Mutations in a helical minibinder against a rod shape-determining protein

A protein surface that mixes charged and nonpolar groups makes competing demands on a partner. Covering nonpolar atoms releases water and is generally favorable, but covering a charge is costly unless something replaces the water around it. The site studied here, on a rod shape-determining protein from Chitinophagaceae, posed this problem across helices, a strand and loops, with acidic and basic side chains interspersed among aromatic and aliphatic ones.

Target sequence: MFKLKSIYIKIKRNHVEVTDLNTGETVTQQAIRPFSSVRNVVSSFNPANETIQSALEKLGLKGRSFLSKMNILIQQLEGLEGGLSDIEKRALRDLAEMAGANKVFILEQTEPLSAEVALAYLKEM

Starting binder, 64 residues: DPFAGLSRDELAALMAIAALILRRMEESGGGTAESRARLMPIIRPLIRPLRRLQEEDYRRRRRQ

Here is the predicted structure of the unmutated complex.
């Protein structure tokens, strides 16, 4: 039995979607405190983290003893003209680590993956 | 390996194109199960090289 969770986090302006790839359950969470600005999708770290944590709580994943045992695929869906900057990539990685990631994978494209492809992305050796 | 020698940007572009094709096929309501069976063998070999190059790039930047 796997004790490691596979999680897919999609972020756009003031909006987060989190999918537990093992069950297929998806939670959409609108930010109560805005985290985006005109320039950056993730402009305020703490409100973005709170939004992700709220979605994880609804999935039953917050506060679990397995926090360091998640593999997380994280994707910014907007503002990628010219690619993600180093600051944007660092923010995404830090958000995934705060969510409890054991390993973090950043998907640098706007097109979202289906759950099947996202799971394959995380499980390929 | 049909993808041997491709750069990080080329692999990412192929992944994005494949993901786009799958989404458009699903939106049109076509035979998604059979279409997925045709595309997954193309997508799956892209995953590990892309992840490895992204992880190597990240580790290099963090050491600076």
């Amino acid at each position: 039995m796997f004790k490691l969770k596979s999680i897919y986090i999609k972020i756009k302006r003031n909006h987060v979607e989190v999918t537990d790839l093992n069950t297929g359950e998806t939670v959409t969470q609108q930010a109560i405190r805005p985290f985006s600005s005109v320039r950056n999708v993730v402009s305020s770290f703490n409100p973005a983290n709170e939004t992700i944590q709220s979605a994880l709580e609804k999935l039953g994943l917050k506060g679990r003893s397995f926090l360091s045992k998640m593999n997380i695929l994280i994707q910014q869906l907007e503002g990628l003209e010219g690619g993600l900057s180093d600051i944007e990539k660092r923010a995404l990685r830090d958000l995934a680590e705060m969510a409890g990631a054991n390993k973090v994978f950043i998907l640098e494209q706007t097109e979202p993956l289906s759950a099947e492809v996202a799971l394959a992305y995380l499980k390929e050796m | 390996d049909p993808f041997a020698g491709l750069s990080r940007d080329e692999l990412a572009a192929l992944m994005a194109i494949a993901a786009l094709i799958l989404r458009r096929m699903e939106e049109s309501g076509g035979g998604t199960a059979e279409s997925r069976a045709r595309l997954m063998p193309i997508i799956r070999p892209l995953i590990r090289p892309l992840r490895r190059l992204q992880e190597e790039d990240y580790r290099r930047r963090r050491r600076q």

Every structure and every verdict on binding below came from computation, and none from experiment. Each design was made from the best one so far, called the parent sequence, and compared with it. Mutations always refer to the binder. The starting binder, which had two helices, could not be placed reliably on the target.

(1) E55R, in the second helix, was expected to hurt binding. It reversed a charge, which might seem attractive against a site with many acidic residues. Neither the glutamate nor the arginine version settled into a dependable pose, however, so no contact could account for the decline.

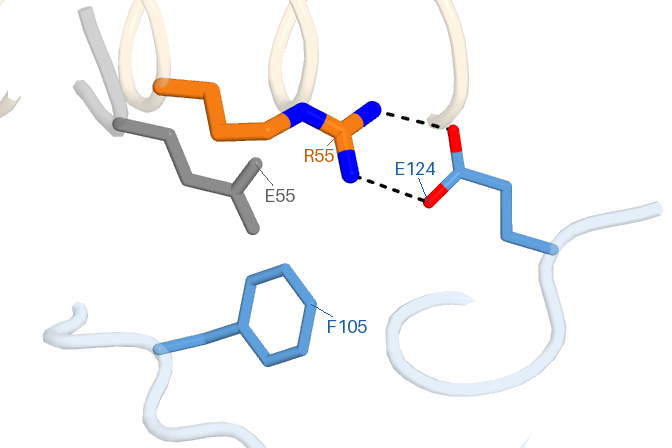
E55R near target F105 and E124, with the old side chain in gray, the new one in orange and the target's residues in blue. Only one of the repeated predictions is pictured each time, with dashes for its possible hydrogen bonds; the description keeps to bonds found in a majority of the models.

(2) M15N+R61K was also expected to hurt. A flexible, nonpolar methionine in the first helix became a short amide that is less favorable to helices, while position 61 in the second helix kept its positive charge. The pose remained uncertain, and the effects of the two mutations could not be separated.

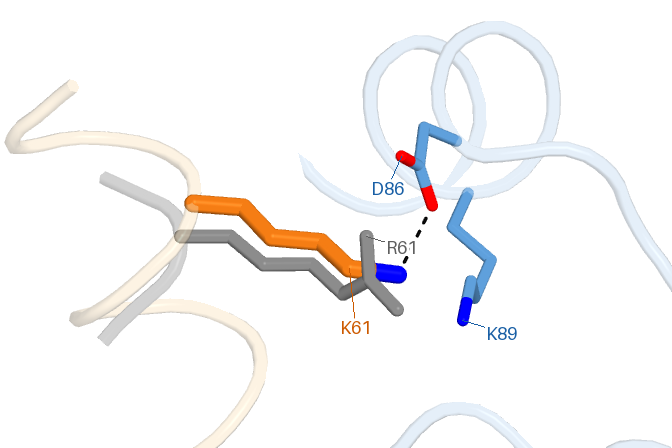
R61K with target D86 and K89.

(3) With M15H, the expected effect was again harmful. Histidine put a rigid, polar ring in place of the methionine chain. Position 15 may have tolerated polarity poorly, but without a trustworthy model of the complex this was only an inference.

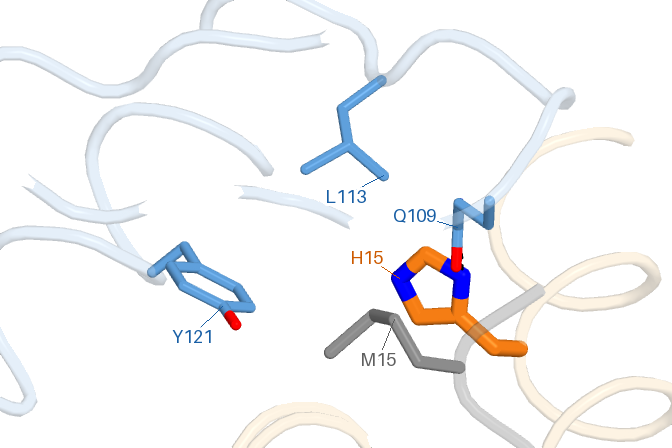
M15H with target Q109, L113 and Y121.

(4) Y58R was expected to weaken binding. The second helix lost an aromatic ring and gained another positive charge beside its arginine-rich end. Crowding of charges was a possible cost, although the binder's placement was too doubtful to show one.

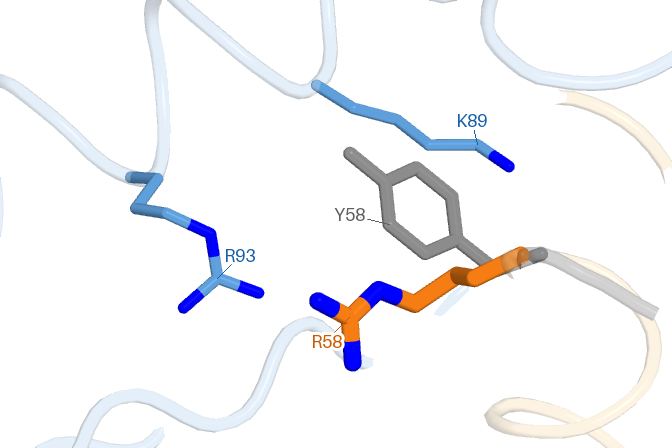
Y58R with target K89 and R93, the old binder overlaid on the new pose.

(5) A16I, in the first helix, was expected to hurt as well. Isoleucine offers more nonpolar surface than alanine, but it needs more room and favors a helix less. No reliable interface emerged to show whether either property mattered.

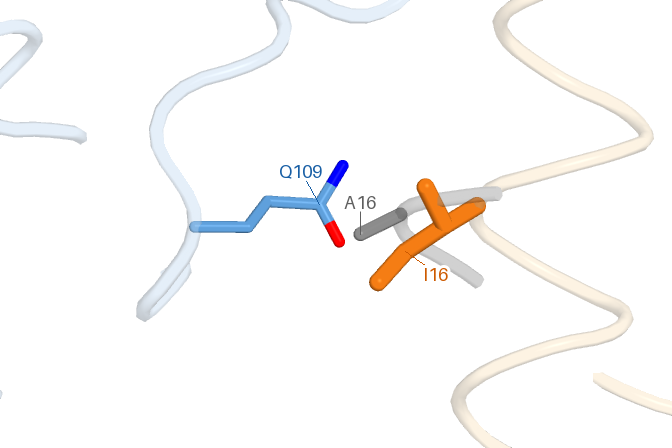
A16I beside target Q109.

(6) For R8V, the prediction was weaker binding. A long, positively charged side chain near the start of the first helix gave way to a small branched one. The binder still lacked a well-defined position, leaving the cause unresolved.

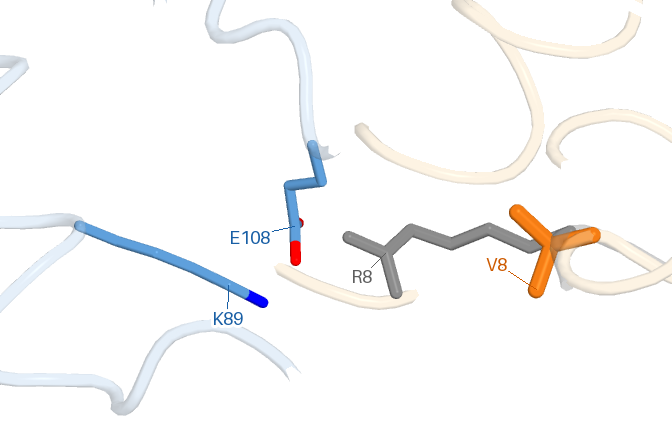
R8V with target K89 and E108.

(7) R8I+R61G was expected to make little difference. It removed an arginine from each helix without producing a credible pose. The mutations could have been individually harmless or could have offset each other, and the starting binder remained the parent sequence.

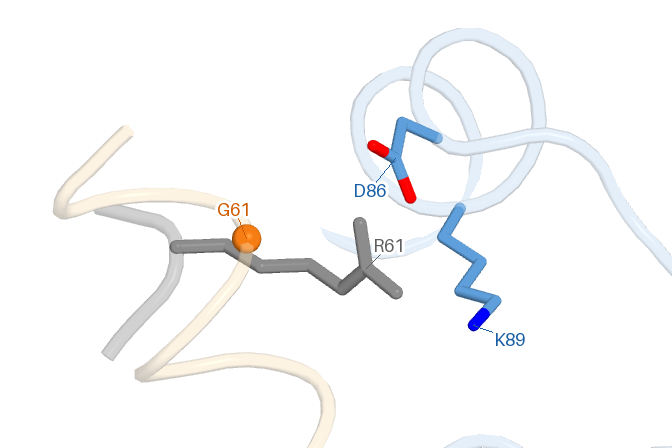
R61G with target D86 and K89.

(8) M15L+P41A was expected to help, and the binder now took up a defined pose. L15 lay against target Y121, a reasonable pairing of an aliphatic side chain with an aromatic ring. A41, in the second helix, had no consistent contact with the target, but replacing proline restores a backbone amide hydrogen and may have steadied that helix. Neither mutation was tested alone, so the credit belonged to the pair. This design became the parent sequence.

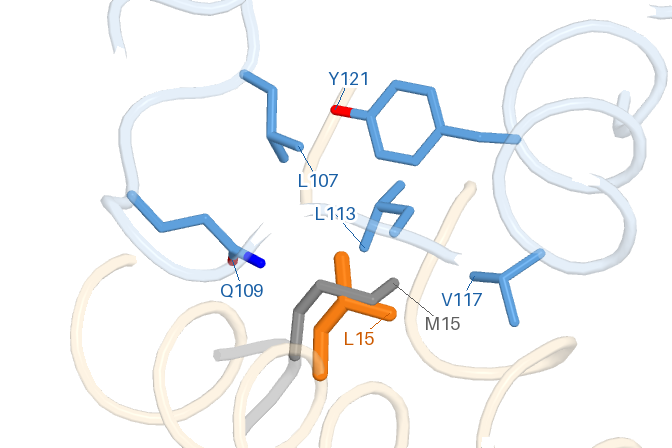
M15L among target L107, Q109, L113, V117 and Y121.

(9) L22Q+R23E, in the first helix, left the expected binding about level. L22 had only grazed target S114, E116 and V117, whereas Q22 made a hydrogen bond to S114. R23 had formed a salt bridge with target E111 and rested against P112, but E23 held no lasting contact. Elsewhere, binder L15 reached target L113, and binder A16 met target Q109 through packing and a backbone hydrogen bond. Binder E26 no longer sat near the similarly charged target E116, and binder R61 lost its packing against target D86. Gains and losses apparently balanced, and the parent sequence was kept.

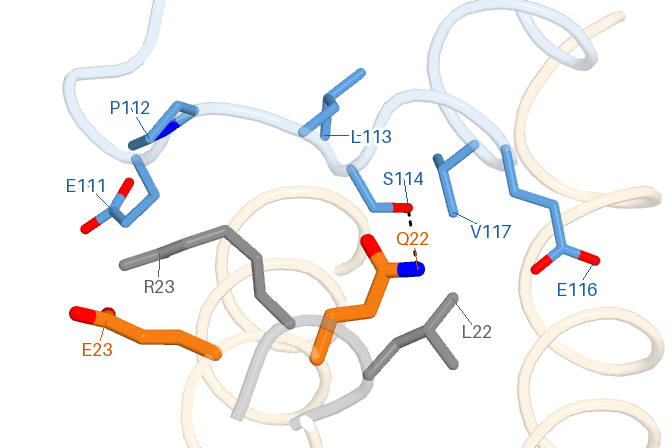
L22Q+R23E along target E111, P112, L113, S114, E116 and V117.

(10) R23E on its own was expected to hurt. It replaced the salt-bridge partner of target E111 with another carboxylate, and the complex could no longer be modelled reliably. Repulsion in this acidic region was a plausible cause. The comparison with design 9 suggested that L22Q had compensated for the reversal there, perhaps through its hydrogen bond to target S114.

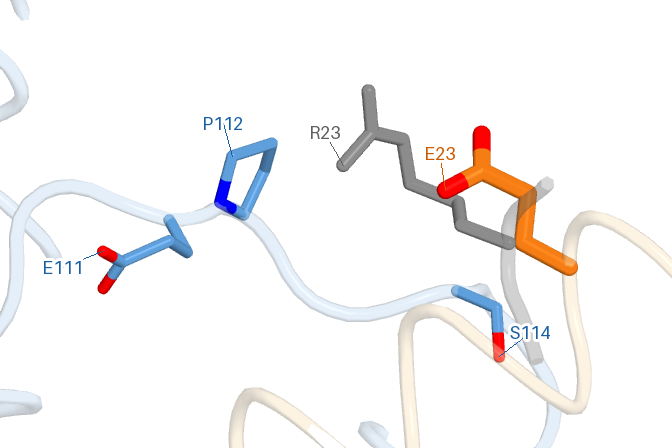
R23E with target E111, P112 and S114.

(11) R51I, in the second helix, was expected to help greatly. R51 had lain against target F105, Y121 and E124 and made hydrogen bonds to the backbone of the latter two. I51 kept only the packing with F105 and E124. A compact hydrocarbon probably suited the phenylalanine ring better, and it avoided the cost of partly burying a charge.

The surrounding interface shifted too. Binder L50 joined in against target F105, and binder R23 gained a hydrogen bond to the backbone of target P112. Binder R48 moved its packing from target M125 to E124. The salt bridges from binder R8 to target E108 and from binder R44 to target E124 disappeared, so the predicted gain came despite a loss of polar contacts. I51 was carried forward with L15 and A41 in the new parent sequence.

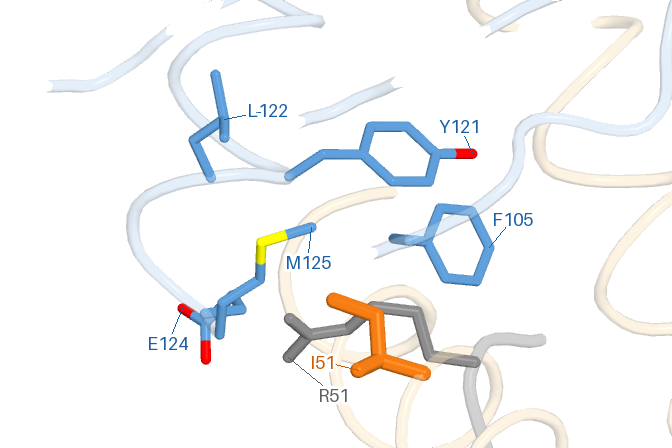
R51I with target F105, Y121, L122, E124 and M125.

(12) T32S+D57E was expected neither to help nor to hurt. Position 32, in the connecting loop, kept a hydroxyl group, and position 57, in the second helix, kept a negative charge. Neither engaged the target consistently before or after, which fitted the neutral result. The mutations were not retained.

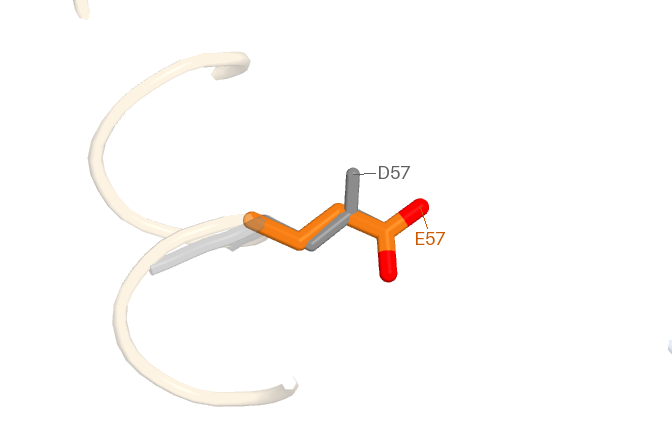
D57E, with no target residue near enough to be drawn.

(13) Little change was expected from R23K. Lysine preserved both the salt bridge to target E111 and the hydrogen bond to the backbone of P112. The packing against P112 was lost, as was the contact between binder L22 and target V117, at no evident cost. A long, positively charged hydrogen-bond donor thus seemed to matter more than arginine in particular. The parent sequence kept R23.

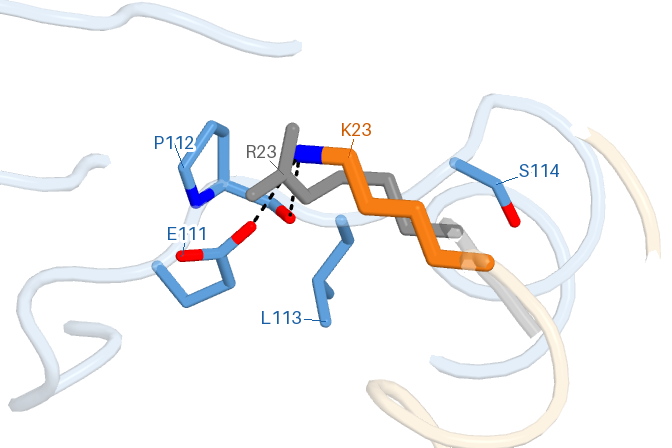
R23K with target E111, P112, L113 and S114.

(14) Q54D+Y58R was expected to hurt severely. In the second helix, Q54 had rested against target F105 and I106 and made a hydrogen bond to the I106 backbone on the target's strand. The shorter D54, whose carboxylate cannot donate such a bond, lost I106 and sat near the negative charge of target E108, though it still touched F105. R58 lay against target R93 as Y58 had, but now brought two positive charges together. The salt bridge from binder R61 to target D86 was lost, while that from binder R8 to target E108 returned. Both mutations introduced likely repulsion, and their shares of the damage were unknown.

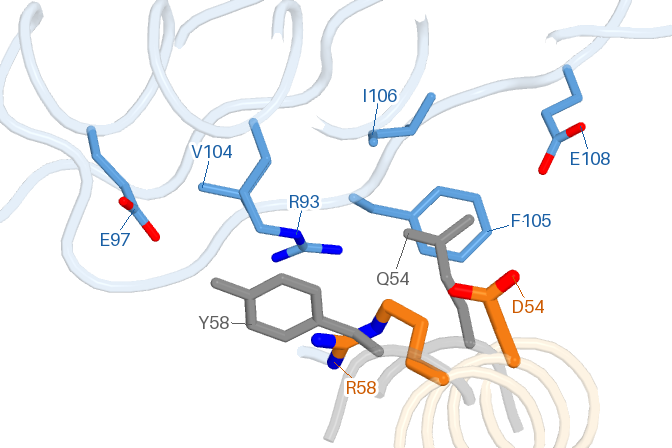
Q54D+Y58R with target R93, E97, V104, F105, I106 and E108.

(15) A large loss of binding was expected from E26I+I47V. E26, in the first helix, had only brushed target S114, whereas I47, in the second, had fitted against target A120, Y121 and E124. After the mutations, no dependable pose remained. Valine may have been too short to fill that space on the target helix, but the new nonpolar side chain at position 26 could also have been responsible.

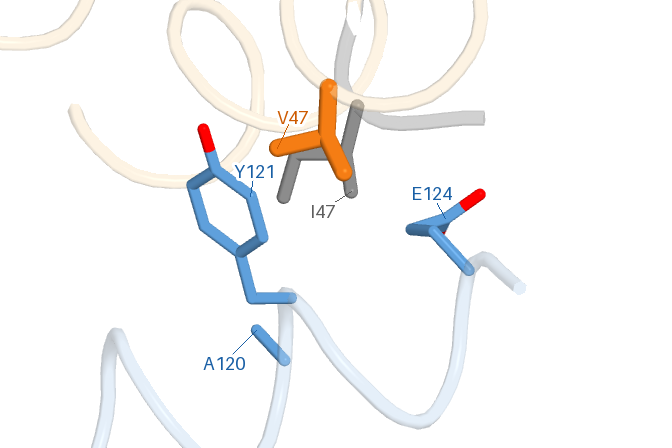
I47V with target A120, Y121 and E124.

(16) L15R+L50A was likewise expected to hurt badly. L15 made only light contact with target Y121 in the parent sequence, while R15 both lay against it and formed a hydrogen bond to it. A50 still touched target F105, though with much less surface to offer than leucine, and binder L22 lost target V117. Thinner cover over F105, the cost of drawing a charge out of water, or both may have outweighed the new hydrogen bond.

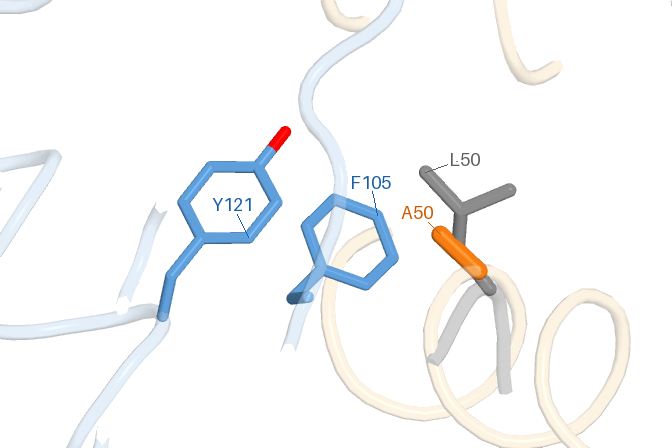
L50A with target F105 and Y121.

(17) With M40Y+I47Y, the expected harm was again large. M40 had rested against target E116, and I47 against target A120, Y121 and E124. With tyrosines at both of these second-helix positions, the binder could no longer be placed with any certainty. The rigid rings may have been too bulky for the space between binder and target helices.

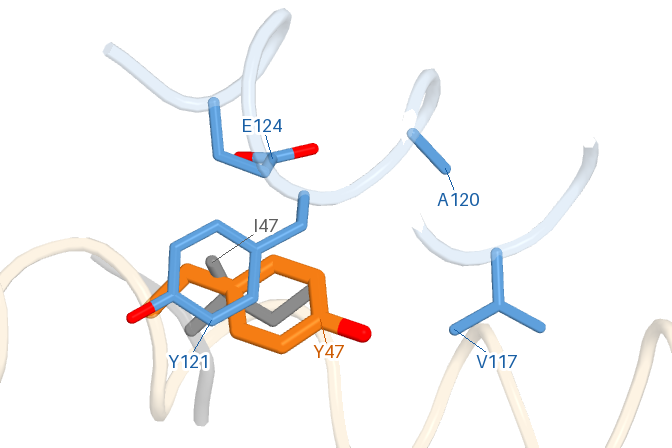
I47Y with target V117, A120, Y121 and E124.

(18) M40Y alone was expected to hurt, though less than the pair had. Y40 kept the packing against target E116, added a hydrogen bond to it and reached target V117. Binder A16 gained contact with target Q109, while binder L22 lost V117. These contacts did not readily explain the decline, since design 13 had lost the same L22 contact without penalty. Because the pose survived here, I47Y appeared responsible for the additional damage in design 17.

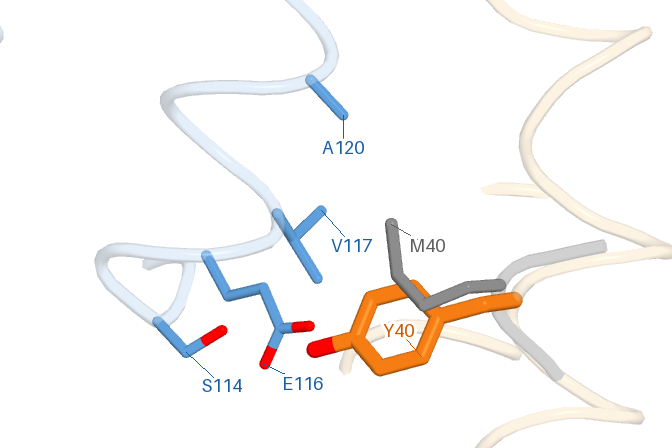
M40Y with target S114, E116, V117 and A120.

(19) L15Q+R23I was expected to hurt. Q15 turned the light contact with target Y121 into packing and a hydrogen bond. I23 leaned against target L113 but gave up the salt bridge to E111 and all contact with P112. Elsewhere, binder M40 reached target V117, binder I51 reached target Y121, and binder R44 formed a salt bridge with target E116. Binder L22 lost V117, and binder R48 lost its packing against target E124. The missing charge at position 23 was a plausible cause, but the added polarity at position 15 could not be excluded.

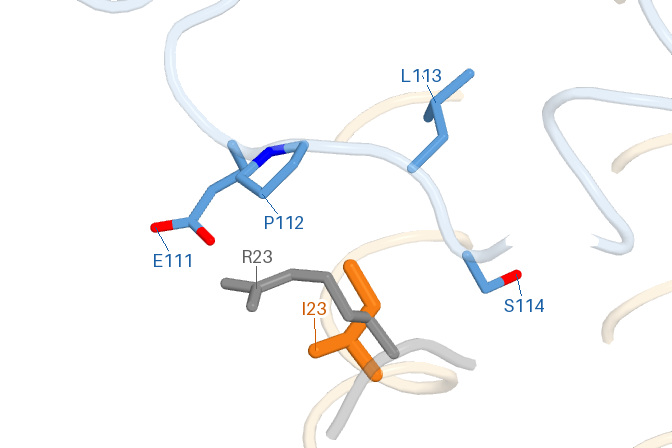
R23I with target E111, P112, L113 and S114.

The best design overall was design 11, carrying M15L+P41A+R51I. Its modelled interface was well defined, and it was expected to bind far better than the starting binder.

Final binder: DPFAGLSRDELAALLAIAALILRRMEESGGGTAESRARLMAIIRPLIRPLIRLQEEDYRRRRRQ

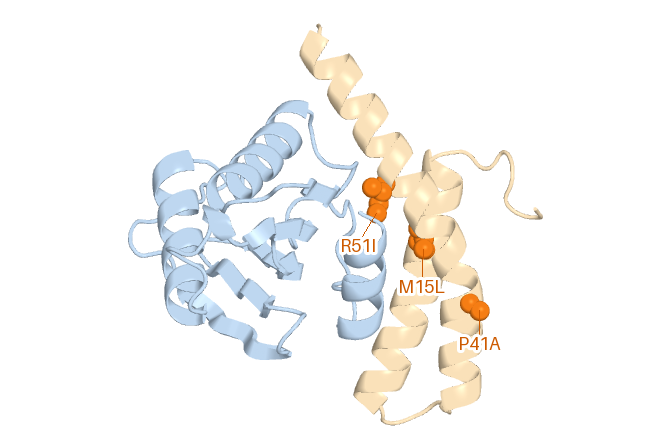
The final complex, with the target in pale blue, the binder in pale orange and the side chains that differ from the start as orange spheres.

The predictions favored a closely fitted nonpolar center on the binder's second helix. I47 lay against target A120, Y121 and E124, while L50 and I51 covered target F105. Isoleucine in place of arginine at position 51 was the clearest single gain. Designs that shrank or enlarged I47, or trimmed L50, fared much worse, although each carried a second mutation. Beside this center, binder M40 met target E116 and was preferred to tyrosine, and binder L22 met target V117. Leucine at position 15 and alanine at position 41 were favored as a pair, and every design with a polar residue at position 15 did worse than its parent sequence.

Around the center, the predictions favored polar groups matched to particular partners. Position 23 did equally well with arginine or lysine facing target E111 and the P112 backbone, and glutamate was tolerated there only alongside Q22. Binder Q54 supplied a neutral donor to the backbone of target I106, and binder Y58 an uncharged ring against target R93. Binder R48 and R61 formed salt bridges with target E124 and D86, respectively, although R61 also lay near the positive charge of K89. The features to avoid, on this computed evidence, were like charges facing target E108, E111 or R93, arginine at position 51, and bulky rings at positions 40 and 47. An added hydrogen bond was not in itself enough to improve predicted binding.